# Recognition of a Cannabaceae S-protein homolog by a nanobody

The target is an S-protein homolog from Cannabaceae.

Target sequence: MRMNNNSISIFGVILGLLLCMNNYSCVNAEYTVYITNFLDVNTTVSVHCKSADDDLGTHIVSYGDNFNWSFNINFFRTTLFYCDMSTSKGDLKGHFVVFDAQKYDCHDNKCYWDVSKSGLYLFNYRLNKYELQYSWPKSIVANQ

Starting nanobody, numbered sequentially rather than by an antibody scheme: EVQLVESGGGLVQAGGSLRLSCVASGIDVSRSRLAWYRQPPGNERDWVATISGTIIIYADSVKGRFTVSRDNAKNTLYLQMNSLEPEDTATYYCWDSYNKIWGQGTLVTVSS

Here is the predicted structure of the unmutated complex.
């Protein structure tokens, strides 16, 4: 049996080229994720995001600022980014999926996350507001 | 005791520009998630833009023509409207989603 990556890659490239040649804004395979610090002026958030193929490194985000990156999703729409986040005060930390090609409805391929004291909010274009997606997890130490 | 007061509306010819102001009291504009909405005559309020920190998100119908900014010293949110069209005619409102407070609005009329 020889189901190899070359066969899938060649099919994906051919389909992608056909769509682009027809001017279908297939340019819209490119997404951008924004992580904005909306905690408070005295608190920074450390953000370390990865996918299967990329490690974006650790970024310290000041209040009101954002960390962002752009990427293309794979042909099978399995692209996923997850982030470890912790506050400078050490009181909040967690692990969050911030992009899933099969799940998030990010209008115009832009996903806007706000990091707040209550959790992570994602902008919902259907409702035109930020909605809570994740609460910060409870500390394991507190439960012991 | 939170108040939002809009100003700067008026009559303008198509292709023209206006800058709206939203002066806030009882909240700190730099720490708030605020939005601009507009209500065309006889229609529902439509979302125009939202500001959260340094991120500003625009409705597709105004993208590239409208710009949101703020002046923290004056505790004021601005909407710069360029290349105005008759379809931009509406009463424009400032909205604070946390306190659920609307301003009283300022009318913009765009003539052909």
């Amino acid at each position: 049996m020889r189901m190899n990556n070359n066969s899938i890659s060649i099919f994906g490239v051919i389909l992608g080229l056909l769509l682009c040649m027809n001017n279908y804004s297939c340019v819209n395979a490119e997404y951008t994720v924004y992580i904005t610090n909306f905690l408070d002026v005295n608190t920074t958030v450390s953000v370390h995001c990865k996918s299967a193929d990329d490690d974006l490194g650790t970024h310290i985000v000041s209040y009101g600022d954002n960390f962002n990156w752009s990427f293309n999703i794979n042909f099978f729409r399995t692209t996923l980014f997850y982030c470890d986040m912790s506050t400078s005060k050490g009181d909040l930390k967690g692990h969050f999926v911030v992009f899933d090609a099969q799940k998030y409805d990010c209008h115009d391929n832009k996903c806007y996350w706000d990091v707040s004291k209550s959790g992570l909010y994602l902008f919902n274009y259907r409702l035109n507001k930020y909605e809570l997606q994740y609460s910060w997890p409870k500390s394991i130490v507190a439960n012991q | 005791e939170v108040q939002l007061v809009e100003s700067g509306g008026g009559l303008v010819q198509a292709g023209g520009s206006l800058r709206l102001s939203c002066v806030a009291s009882g909240i700190d504009v730099s720490r708030s998630r605020l939005a601009w909405y507009r209500q065309p005559p006889g229609n529902e309020r439509d979302w125009v833009a939202t500001i959260s920190g340094t991120i500003i998100i625009y409705a597709d119908s105004v993208k590239g023509r409208f710009t949101v900014s703020r002046d923290n010293a004056k505790n004021t949110l601005y909407l710069q409207m360029n290349s105005l069209e008759p379809e931009d005619t509406a009463t424009y409102y400032c909205w604070d989603s946390y306190n659920k407070i609307w301003g009283q609005g300022t009318l913009v009329t765009v003539s052909s």

All structures and effects on binding described here are computed, and none has been tested by experiment.

## The binder's CDR1 and CDR2 loops

With T50D, in CDR2, the binder is predicted to bind worse than its parent, the starting design. The mutation exchanges a neutral hydroxyl side chain for a carboxylate, which is costly to withdraw from water unless it finds a partner. Neither molecule can be placed reliably on the target, however, so no particular contact accounts for the loss.

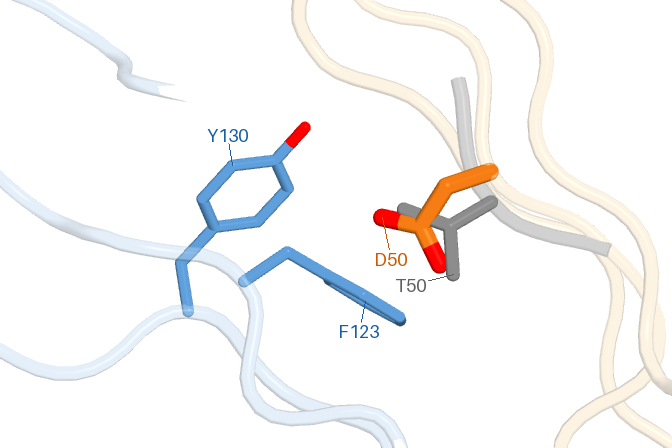
The T50D site with target F123 and Y130, showing the old side chain in gray, the new one in orange and target residues in blue. Throughout, dashed lines are the polar contacts of just the one model drawn; the text goes by what most predictions agree on, which may be fewer bonds.

When R33Y, in CDR1, is compared with the parent, the predicted advantage in binding goes to the parent. Tyrosine offers an aromatic face and a hydroxyl but gives up arginine's positive charge. The binding geometry is uncertain before and after, leaving it open which difference matters.

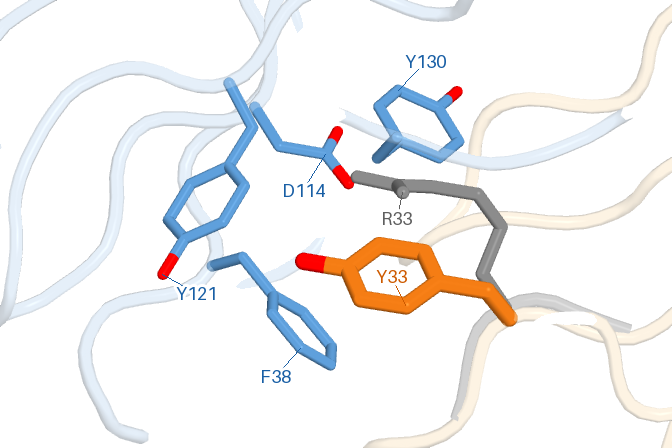
R33Y with target F38, D114, Y121 and Y130, the parent superimposed on the mutant's pose.

The S52P mutant should bind the target less avidly than the parent. Proline removes both a hydroxyl and a backbone amide hydrogen from CDR2, and it restricts the shape of the loop. Any of these could be unfavorable, but the modeled complex is too uncertain to distinguish them.

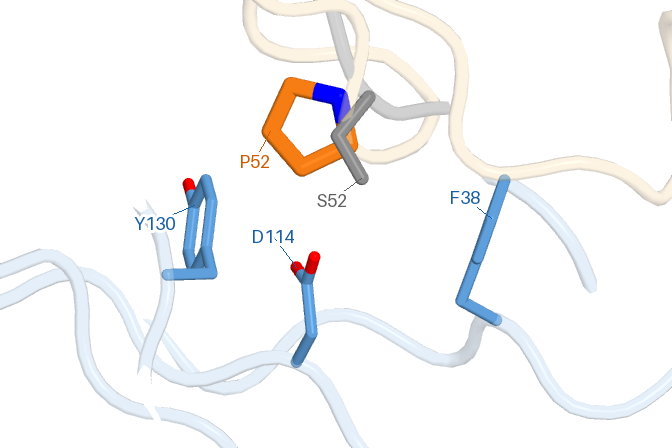
The S52P site with target F38, D114 and Y130.

A binder carrying R33M is also expected to bind less tightly than the parent. Methionine keeps much of the length and flexibility of this CDR1 arginine but is uncharged. Since both tyrosine and methionine fall short, the charge may be useful, although there is no dependable pose in which to identify a partner.

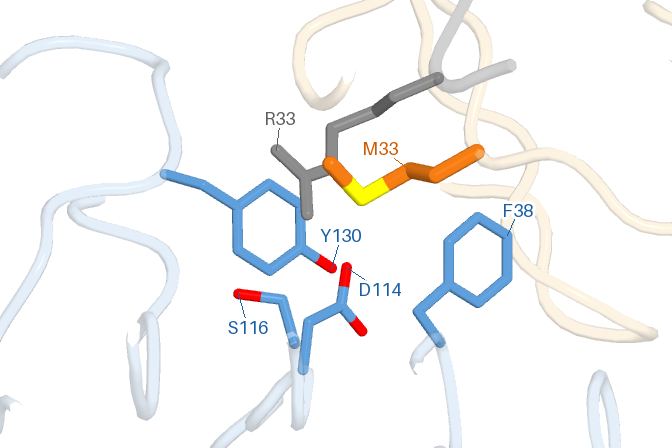
The R33M site with target F38, D114, S116 and Y130.

With S52V, predicted binding weakens. The small polar serine of CDR2 becomes a branched hydrocarbon that cannot make side-chain hydrogen bonds. The binder still has no well-defined position on the target, and contacts offer no explanation.

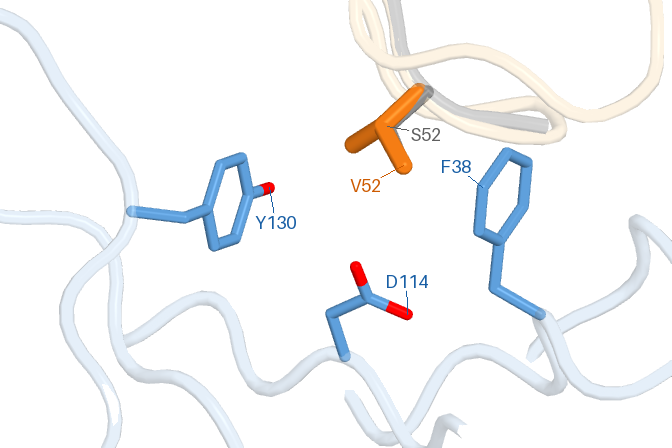
The S52V site with target F38, D114 and Y130.

Between I57V and the parent, computed binding favors the parent. This conservative CDR2 mutation shortens the side chain by one carbon and preserves its branching. A loss of hydrophobic surface is a plausible cause, though neither structure is secure enough to show it.

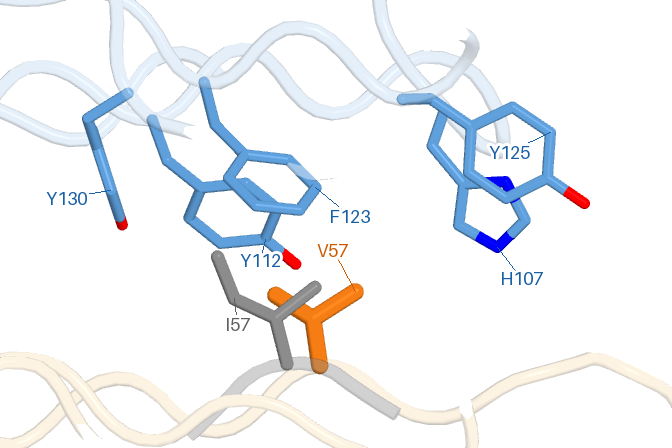
The I57V site with target H107, Y112, F123, Y125 and Y130.

The S52R mutant should hold the target less firmly than the parent does. It places a long, positively charged side chain in CDR2, and the orientation of the binder remains unresolved. Proline, valine and arginine differ widely, but each is larger than serine and lacks its hydroxyl, so either property could underlie their shared result.

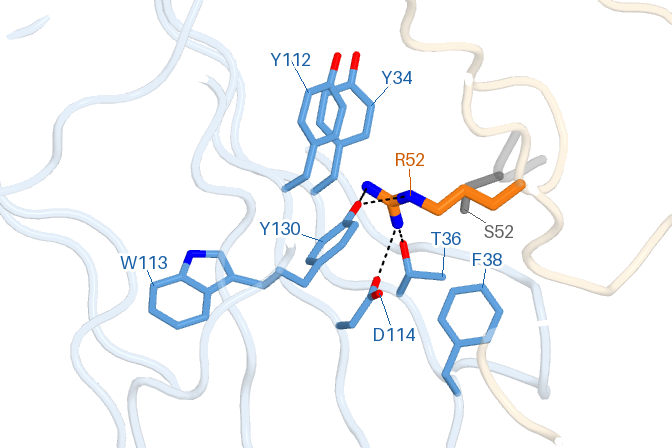
R33's neighboring loop position mutated as S52R, with target Y34, T36, F38, Y112, D114 and Y130 and the parent superimposed on the mutant's pose.

The binder with T50N is expected to bind about as avidly as the parent, which is retained. Asparagine resembles aspartate in shape but is neutral, like the original threonine. The contrast with T50D suggests that this CDR2 position tolerates a polar group better than a negative charge, an inference made without a trustworthy pose for any of them.

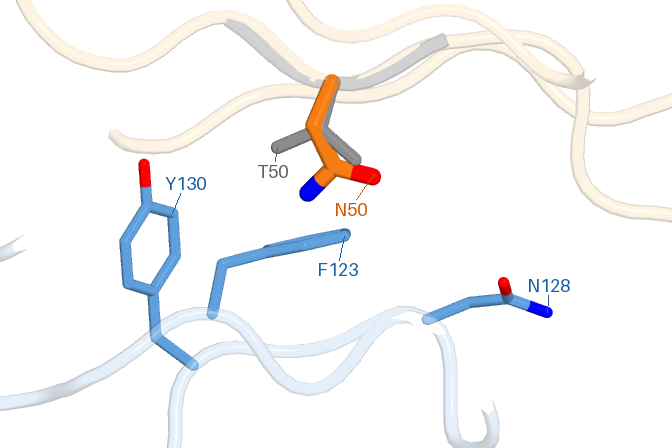
The T50N site with target F123, N128 and Y130.

For I55F, the prediction is weaker binding. This CDR2 position stays hydrophobic, but a branched aliphatic side chain gives way to a larger, flat ring. Shape may therefore count for more than added nonpolar surface, although the placement of both binders is too doubtful to reveal a clash.

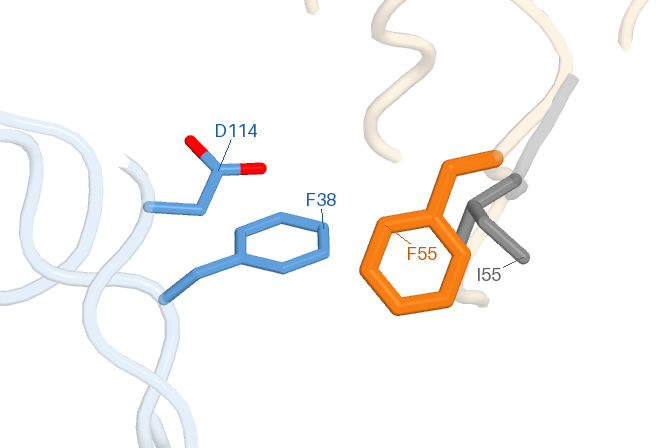
I55F with target F38 and D114, the parent superimposed on the mutant's pose.

Set against the parent, the double mutant R31K/S52T has a large predicted advantage in binding. For the first time, the nanobody adopts a well-defined pose. In CDR1, K31 lies against target Y63 and forms a salt bridge with target D65, an arrangement suited to lysine's hydrocarbon stem and charged tip. In CDR2, T52 only grazes target T36 and G64.

Threonine keeps the hydroxyl that the earlier replacements at position 52 lack, and it is close in size to valine, which hints that the hydroxyl is useful. Neither mutation is examined alone, however, so the gain belongs to the pair. R31K/S52T becomes the parent.

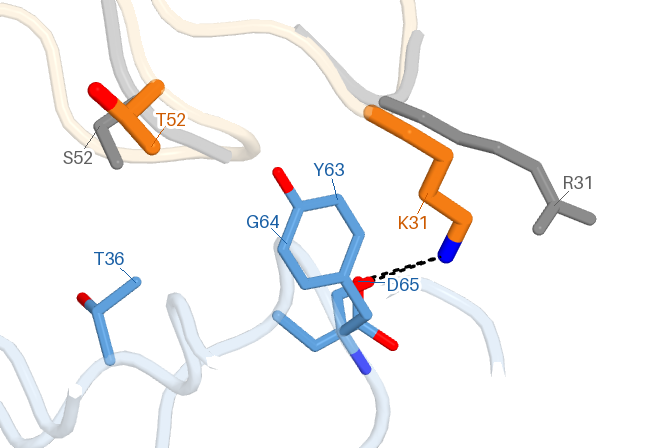
R31K/S52T with target T36, Y63, G64 and D65, the parent superimposed on the mutant's pose.

## CDR3 and the CDR2 backbone

The S97E mutant should bind more avidly than the parent. Neither serine nor glutamate at this CDR3 position makes a persistent contact with the target. The change appears elsewhere, as framework residue W47 of the binder comes to rest against target F123. Such aromatic packing buries nonpolar surface and may account for the gain, but how the glutamate promotes it is unclear. S97E is carried forward.

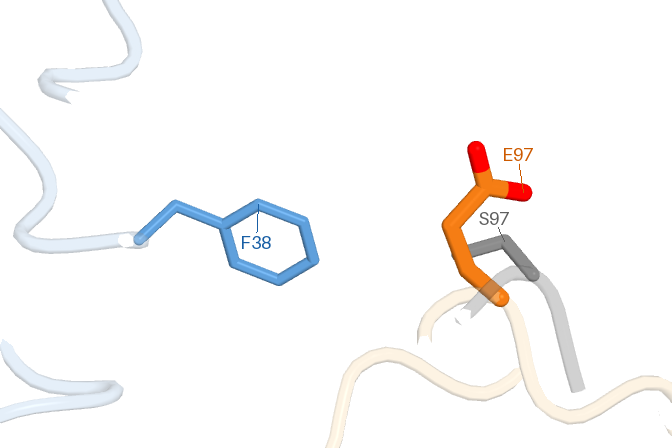
The S97E site with target F38.

A binder with G53E is expected to bind far less avidly than the parent. In the parent, this CDR2 glycine brushes target G64, and in the mutant a reliable pose can no longer be found. Glycine permits close approach and backbone conformations that other residues adopt with difficulty. Glutamate may interfere through its bulk, its charge or its effect on the loop.

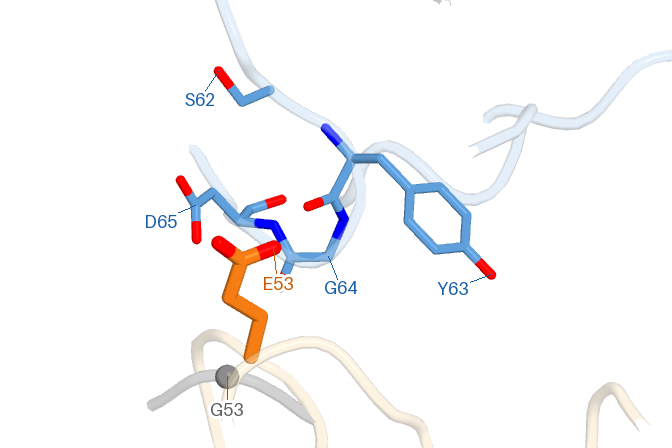
G53E with target S62, Y63, G64 and D65, the mutant superimposed on the parent's pose.

With Y98K, in CDR3, predicted binding improves. The tyrosine of the parent stacks against target F38, whereas the lysine has no lasting contact with the target. Meanwhile, binder T52 now packs against F38, and binder K31 gains packing with target V41 and a backbone hydrogen bond to target Y63. In the framework, binder D60 loses its packing and backbone hydrogen bond with target Y125.

The pattern suggests that the nanobody settles slightly differently, with closer engagement of CDR1 and CDR2 outweighing what is lost. An aromatic contact can thus be dispensable when the rest of the interface adjusts. Y98K joins R31K/S52T/S97E in the parent.

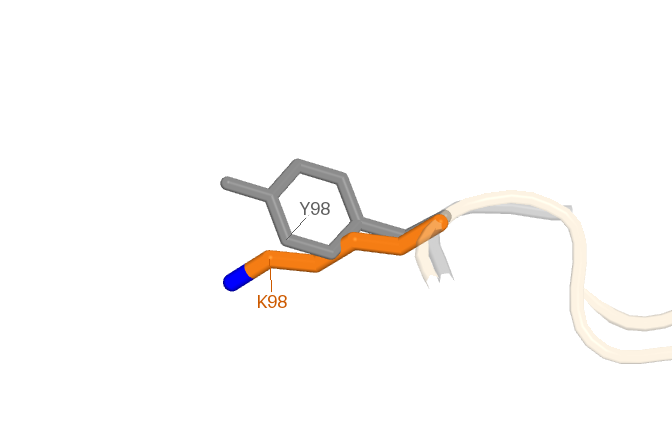
The Y98K site, with the parent superimposed on the mutant's pose and no target residue near enough to be drawn.

## CDR1 and the surface around target F38

In the comparison of R33W with the parent, computed binding strongly favors the parent. R33 of CDR1 lies against target F38 and Y130 and forms a salt bridge with target D114. Tryptophan keeps the packing and extends it to target Y121, but it cannot replace the salt bridge. Farther away, target Y125 loses its hydrogen bonds with the backbone of binder Y58 and with binder K63.

Arginine seems well matched to this site because it can both lie along aromatic rings and pair with a carboxylate. That reading also fits R33Y and R33M, which remove the charge in the starting design.

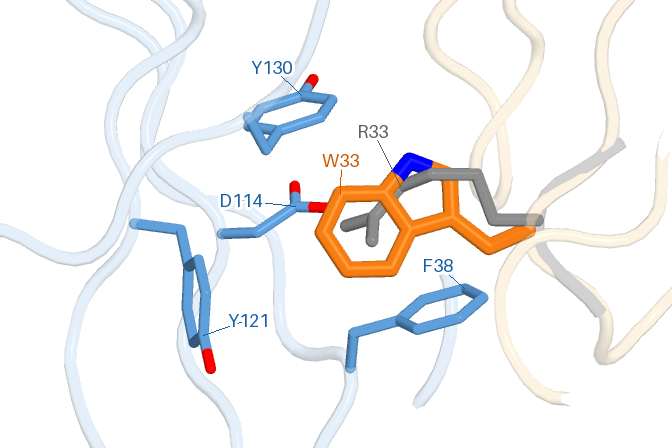
The R33W site with target F38, D114, Y121 and Y130.

The S32D mutant should bind less avidly than the parent. The CDR1 serine makes only glancing contact with target F38, and the aspartate is equally marginal beside target Y63. The larger changes involve other binder residues. R33 gains a hydrogen bond to target Y130, and D60 recovers its packing and backbone hydrogen bond with target Y125. However, K31 loses its packing with target V41 and its backbone hydrogen bond to Y63, and T52 no longer rests on F38.

This largely reverses the rearrangement seen with Y98K. Together, the two mutants suggest that the K31 and T52 contacts are worth more than those between D60 and target Y125.

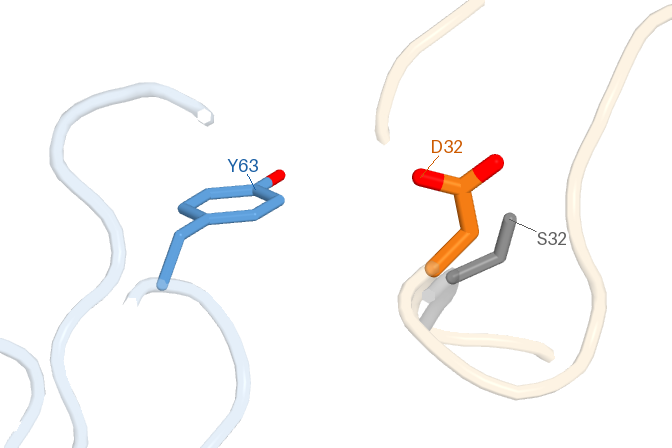
S32D with target Y63, the parent superimposed on the mutant's pose.

## CDR2 and its contacts with the target

The binder with I57F is predicted to bind much more weakly than the parent. I57 of CDR2 nestles among target Y112, F123 and Y125, and with phenylalanine in its place the complex loses its defined geometry. An aromatic patch does not necessarily accommodate another ring. Since the smaller valine is also unfavorable in the starting design, the site probably selects for the size and shape of isoleucine.

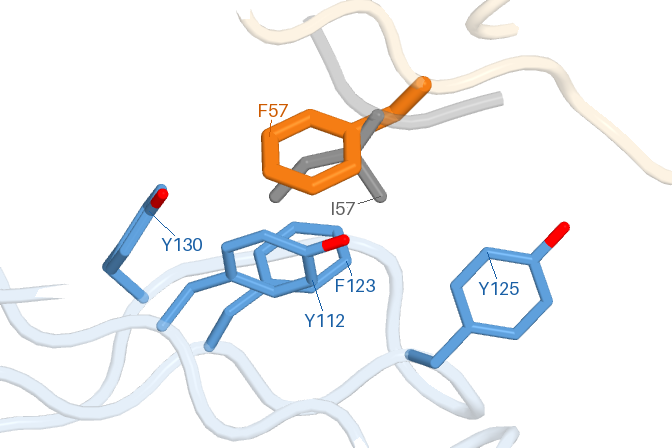
The I57F site with target Y112, F123, Y125 and Y130.

With G53A, predicted binding falls sharply. The CDR2 glycine makes light contact with target F38 and G64, whereas the alanine mutant cannot be positioned with any certainty. Alanine adds only a methyl group, so charge is not needed to explain the similar result of G53E. More likely, there is no room for a side chain, or the loop needs a backbone conformation that favors glycine.

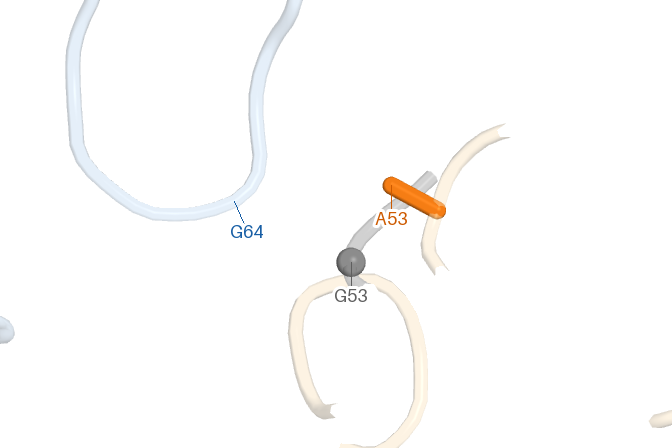
The G53A site with target G64.

Between Y58I and the parent, the expected advantage in binding lies with the parent. Y58 of CDR2 makes a backbone hydrogen bond to target Y125. Isoleucine has no stable target contact, and the hydrogen bond from binder K63 to Y125 disappears as well. Although isoleucine has the same backbone groups, the tyrosine side chain may help to hold this segment where it can use them.

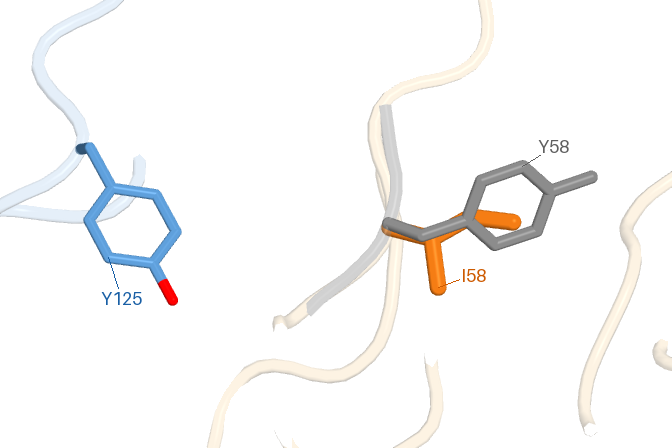
The Y58I site with target Y125.

## The assembled interface

The best design overall is R31K/S52T/S97E/Y98K. It has a well-defined modeled interface and is predicted to bind far better than the starting nanobody.

Final sequence: EVQLVESGGGLVQAGGSLRLSCVASGIDVSKSRLAWYRQPPGNERDWVATITGTIIIYADSVKGRFTVSRDNAKNTLYLQMNSLEPEDTATYYCWDEKNKIWGQGTLVTVSS

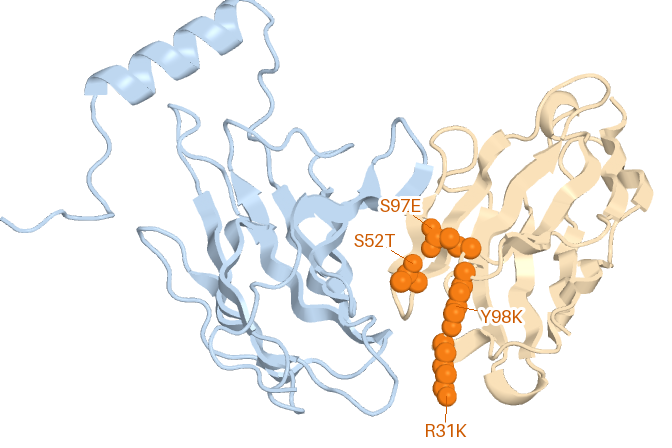
The whole final complex, with the target in pale blue, the binder in pale orange and the side chains that differ from the start as orange spheres.

The predictions favor a binder that covers the target's aromatic residues with closely fitting side chains and pairs with the acidic groups beside them. CDR1 supplies long, positively charged residues. R33 lies against target F38 and Y130 while forming a salt bridge with D114, and K31 packs against target V41 and Y63, with a backbone hydrogen bond to the latter.

CDR2 supplies small residues where the approach is close, and branched hydrophobic ones against the rings. Binder T52 rests on target F38, position 53 favors glycine, and T54 hydrogen-bonds to the backbone of target G64 and to N66. Binder I55 packs against target Y34, N66 and Y112, and I57 against target Y112, F123 and Y125, while Y58 holds Y125 through a backbone hydrogen bond.

The framework extends this surface, although its residues are not varied here. Binder W47 covers target F123, Y125 and N128, and K63 forms a salt bridge with target D108 and a hydrogen bond to Y125. Binder D60 hydrogen-bonds to target H107 but sits near the like charge of D108. In CDR3, E97 and K98 are favored without touching the target consistently, apparently through indirect effects.

The predictions argue against removing the charge at binder position 33, adding a side chain at 53, changing the size of I57 or replacing Y58 with isoleucine. They also disfavor aspartate at 32 and, on evidence from uncertain poses, aspartate at 50, phenylalanine at 55, and proline, valine or arginine at 52. On this target, modeled binding responds better to matched shape and charge than to added aromatic bulk.